The target is a bacterial pyrimidine/purine nucleoside phosphorylase.

Target sequence: MNAPSAVSSDEKEGNRSMSQFENVTAVKKANIYFDGKVTSRTVIFADGTKKTLGIMLPGEYEFGTDTKEIMEIQAGELKVLLPGASEWLEINGTGEFTVPAGAKFKLDVRTVTDYCCSYISE

Starting antibody Fv, numbered sequentially along each chain: VH: QVQLVQSGAEVKKPGASVKVSCKGSGYKFKYRYIHWVRQAPGQRLEWIGEIYPRLAEAKYNQKFKGRVTLTVDISASTAYMELSSLRSEDTAVYYCARLVTKDFLYFDIWGQGTLVTVSS VL: DVVMTQSPLSLPVTPGEPASISCRSSQSLLYSNPPHSLNWYLQKPGQSPQLLIYGASNRASGVPDRFSGSGSGTDFTLKISRVEAEDVGVYYCMQSDLSSTTFGQGTKVEIK

All structures and effects on binding below are a model's predictions, not measurements.

## Heavy-chain R32H and light-chain S32Y

With heavy-chain R32H and light-chain S32Y, binding is expected to decrease relative to the starting design, our template. In CDR-H1, R32 forms a salt bridge with target D66, hydrogen-bonds to its backbone and rests against target G102. Light-chain S32 only grazes target F34. Histidine is shorter than arginine and mostly neutral, so it probably serves D66 poorly, but the mutant cannot be placed reliably and either mutation could be responsible.

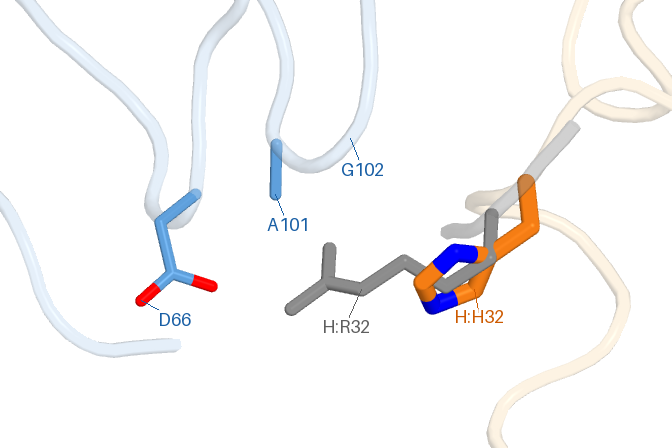
Heavy-chain R32H near target D66, A101 and G102, with the old side chain gray, the new one orange and target residues blue. In every panel, a dashed line is a polar contact in that particular model; the text goes by what most predictions agree on, which may be fewer bonds.

## Heavy-chain R32Y

Heavy-chain R32Y, on its own, is predicted to impair binding. The tyrosine's contacts are uncertain, but it cannot supply a positive charge. This suggests that target D66 needs a charged partner more than a large one.

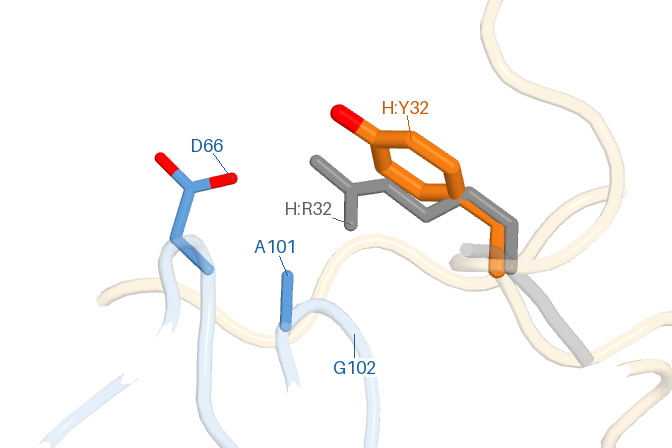
Heavy-chain R32Y beside target D66, A101 and G102.

## Heavy-chain E50Y

Swapping in heavy-chain E50Y is expected to leave a weaker binder. In the template, this CDR-H2 glutamate makes a salt bridge with K104 on a target strand. No dependable complex emerges for the mutant, though leaving that lysine without its opposite charge is a plausible cost.

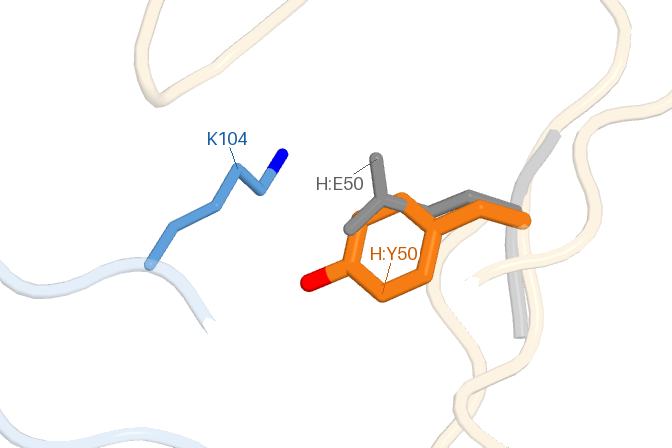
Heavy-chain E50Y overlaid on the template's pose, with target K104.

## Light-chain L98F

If light-chain L98F is applied, predicted binding goes up sharply. The CDR-L3 leucine lies against target E62, K104, F105 and K106. Phenylalanine keeps those neighbors and also reaches target F63, although a backbone hydrogen bond to E62 is absent from this model. The broad ring probably covers these strands more fully, since even glutamate and lysine have nonpolar stems to pack against. This mutant becomes the template.

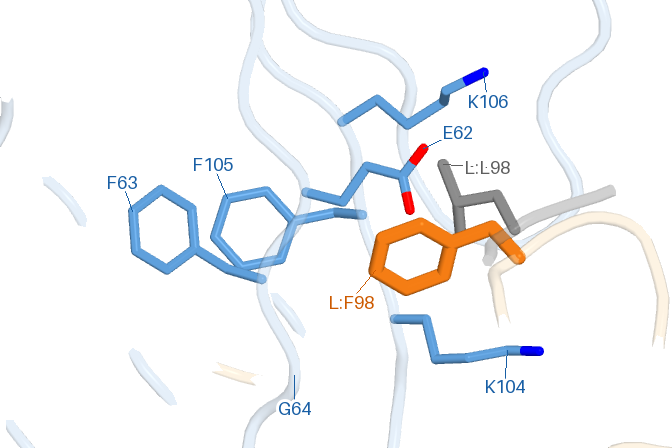
Light-chain L98F among target E62, F63, K104, F105 and K106.

## Heavy-chain R32G and K102H

Once heavy-chain R32G and K102H are made, binding is expected to fall far below the template's. Both original residues engage target D66: R32 through its salt bridge and hydrogen bond, and K102, in CDR-H3, through packing. The mutant's placement is unclear. Removing both positive charges beside an aspartate is a likely cause, though the two effects cannot be separated.

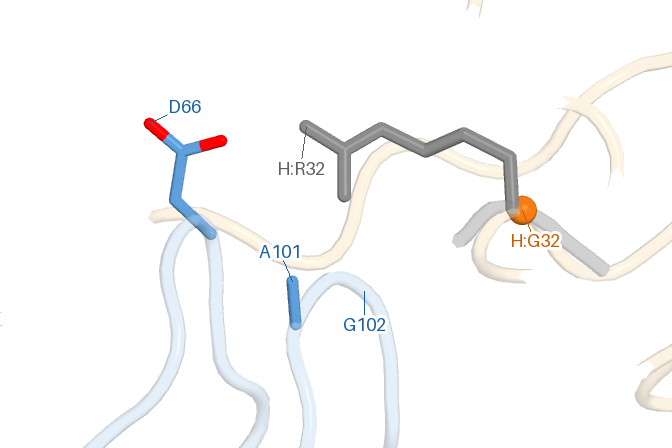
Heavy-chain R32G with target D66, A101 and G102.

## Heavy-chain E57T and K102R

Heavy-chain E57T with K102R impairs modelled binding. In CDR-H2, E57 sits against target G84, which threonine hardly reaches. Arginine at 102 preserves the packing on target D66 and adds a salt bridge. That looks favorable, so the contacts do not readily explain the result, and neither mutation is kept.

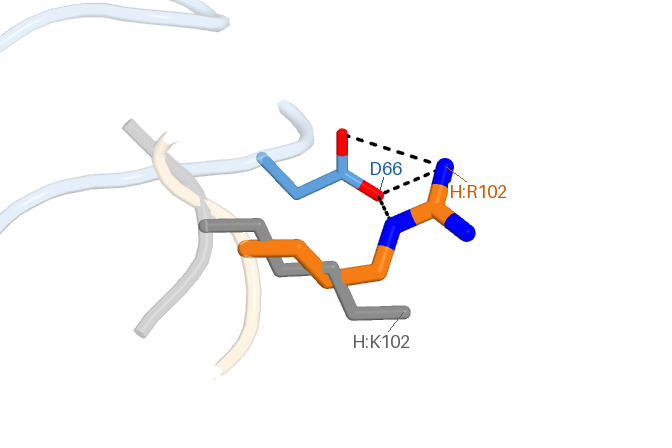
Heavy-chain K102R next to target D66.

## Heavy-chain L99E and light-chain P34A

Introducing heavy-chain L99E and light-chain P34A is predicted to leave a much weaker binder. L99, in CDR-H3, only brushes target K104, and P34, in CDR-L1, only brushes target E62. Such marginal contacts do not explain the loss, and the mutant has no trustworthy pose. A partly buried charge or a loosened loop might disturb the antibody's own shape.

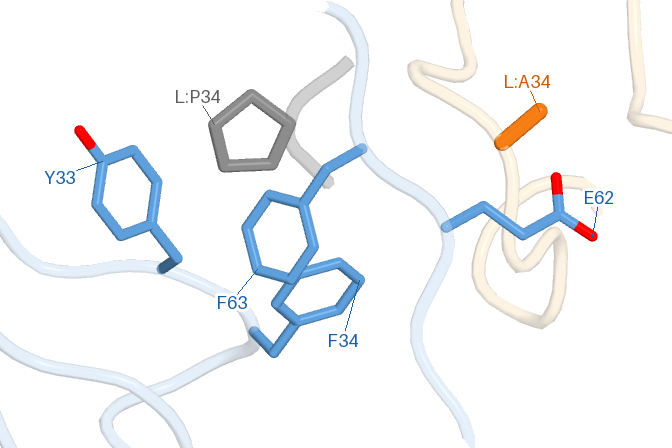
Light-chain P34A overlaid on the template's pose, with target Y33, F34, E62 and F63.

## Heavy-chain Y31M

If heavy-chain Y31M is applied, computed binding drops steeply. This CDR-H1 tyrosine packs against target A101 and hydrogen-bonds to target E122. Where methionine would sit is unresolved, but it has neither the flat ring nor the hydroxyl, and losing them probably matters.

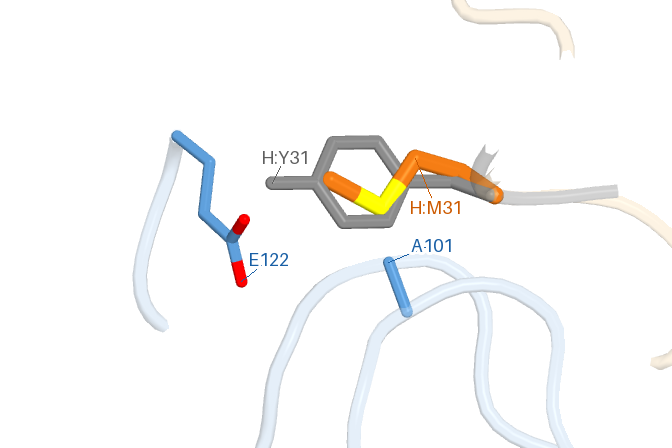
Heavy-chain Y31M with target A101 and E122.

## Heavy-chain K28T and Y52S

With heavy-chain K28T and Y52S, binding is expected to decrease greatly. K28, in CDR-H1, hydrogen-bonds to the backbone of target E122. Y52, in CDR-H2, covers target P100 and A103 and hydrogen-bonds to the backbone of A101. Both replacements may be too short for these roles, but the model settles on no clear arrangement, and neither mutation is tested alone.

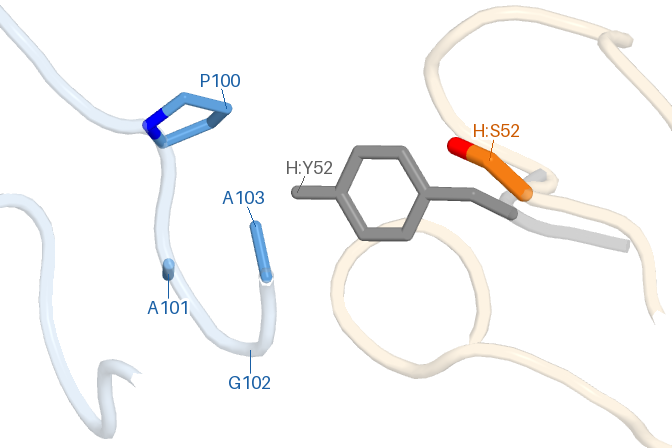
Heavy-chain Y52S overlaid on the template's pose, with target P100 through A103.

## Heavy-chain R54E and light-chain P35S

Heavy-chain R54E with light-chain P35S improves predicted binding. In CDR-H2, R54 leans on target P100, which glutamate scarcely meets. Light-chain position 35, in CDR-L1, has no consistent target contact before or after. The contacts therefore leave the gain unexplained, although altered charge or loop flexibility could contribute. Both mutations enter the template.

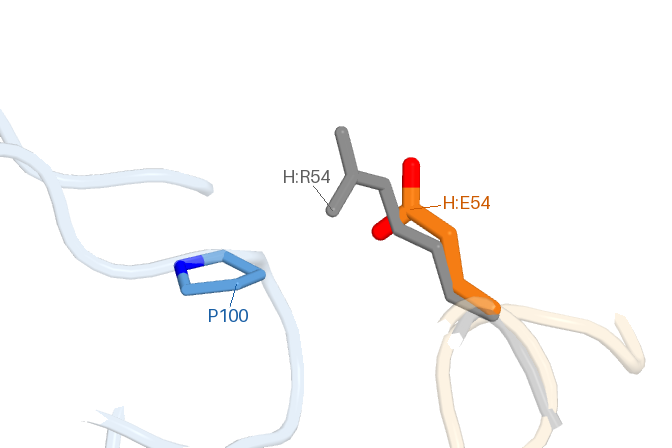
Heavy-chain R54E beside target P100.

## Heavy-chain E57A

Swapping in heavy-chain E57A is expected to give a stronger binder. Alanine largely gives up the glutamate's contact with target G84, while light-chain N33 gains packing against target Y33. Heavy-chain R32 loses its hydrogen bond to the target D66 backbone, and target K104 loses packing from heavy-chain L105 and a backbone hydrogen bond with light-chain F98.

These shifts offer no simple explanation. Perhaps the glutamate pays to shed water without finding a charged partner. Threonine also removed that charge, but its effect was entangled with heavy-chain K102R. E57A joins the template.

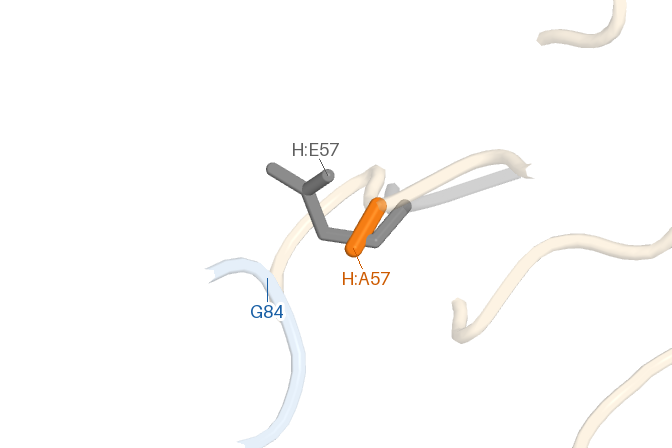
Heavy-chain E57A near target G84.

## Heavy-chain Y33P

If heavy-chain Y33P is applied, predicted binding goes down sharply. The CDR-H1 tyrosine lies across target A103 and K104 and hydrogen-bonds to the K104 backbone, whereas proline merely grazes target G102. Target K104 regains its contacts with heavy-chain L105 and light-chain F98 but now lies near the like charge of heavy-chain K59. Heavy-chain Y31 also loses its packing on target E122. The missing ring and hydrogen bond probably dominate, and proline may distort the backbone too.

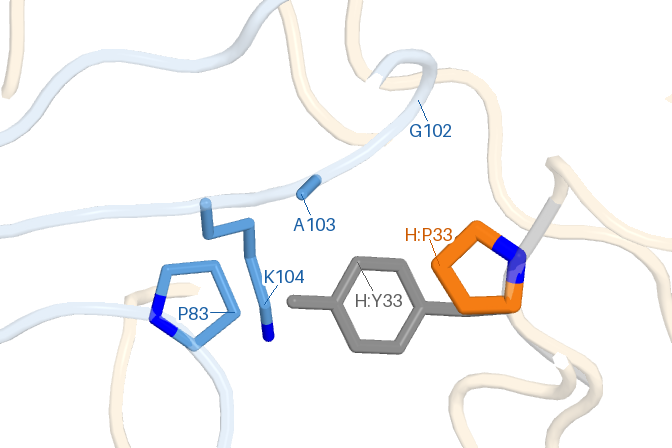
Heavy-chain Y33P with target P83, G102, A103 and K104.

## Heavy-chain T101K

Once heavy-chain T101K is made, binding is expected to be far weaker than the template's. This CDR-H3 threonine hydrogen-bonds to the target backbone at T65, G102 and A103, and nestles against the latter two. The mutant cannot be positioned with confidence, but a long, charged lysine is unlikely to fit so close a space.

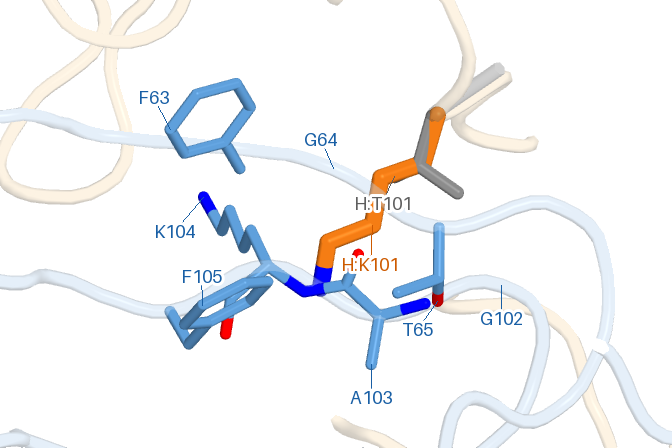
Heavy-chain T101K overlaid on the template's pose, with target F63 through T65 and G102 through F105.

## Heavy-chain E54Y

Heavy-chain E54Y leaves predicted binding about level. Tyrosine packs against target P100, which glutamate only skims. Light-chain N33 shifts from target Y33 to E62 and F63, and heavy-chain Y31 loses its packing on target E122. The changes may cancel, or position 54 may simply be tolerant. The template keeps glutamate.

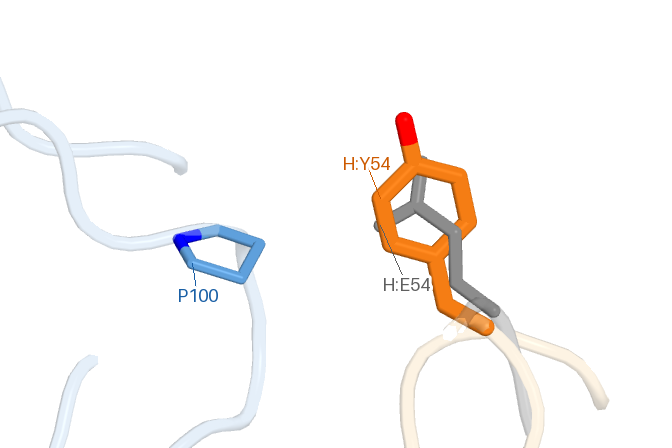
Heavy-chain E54Y beside target P100.

## The final design and what the target favors

The best design carries heavy-chain R54E and E57A with light-chain P35S and L98F, and is predicted to bind far better than the start.

Final sequence: VH: QVQLVQSGAEVKKPGASVKVSCKGSGYKFKYRYIHWVRQAPGQRLEWIGEIYPELAAAKYNQKFKGRVTLTVDISASTAYMELSSLRSEDTAVYYCARLVTKDFLYFDIWGQGTLVTVSS VL: DVVMTQSPLSLPVTPGEPASISCRSSQSLLYSNPSHSLNWYLQKPGQSPQLLIYGASNRASGVPDRFSGSGSGTDFTLKISRVEAEDVGVYYCMQSDFSSTTFGQGTKVEIK

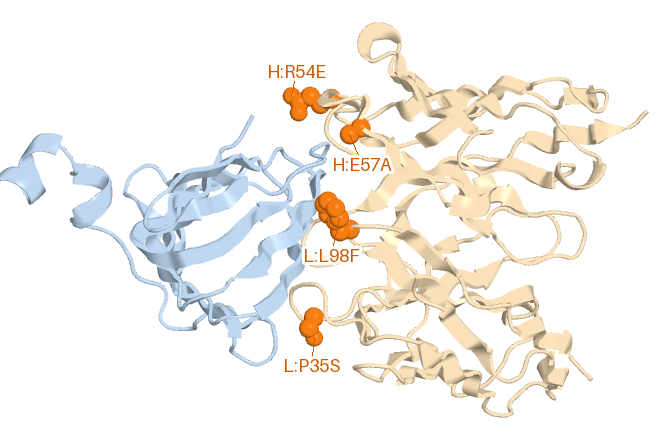
The final complex, with the target pale blue, the binder pale orange and side chains that differ from the start as orange spheres.

The predictions favor aromatic side chains along target P100 through K106: tyrosines that both pack and hydrogen-bond at heavy-chain 31, 33 and probably 52, and phenylalanine at light-chain 98. They also favor a small, polar threonine against the target backbone at heavy-chain 101, and matched charges, with heavy-chain R32 facing target D66 and heavy-chain E50 facing target K104.

Elsewhere, alanine is preferred to glutamate at heavy-chain 57, while heavy-chain 54 accepts glutamate or tyrosine. The predictions argue against removing the salt-bridging charges, replacing the tyrosine rings or putting a long side chain at heavy-chain 101. Heavy-chain L99 and light-chain P34 also deserve caution, since changing them together is predicted to be very costly despite their slight contact with the target.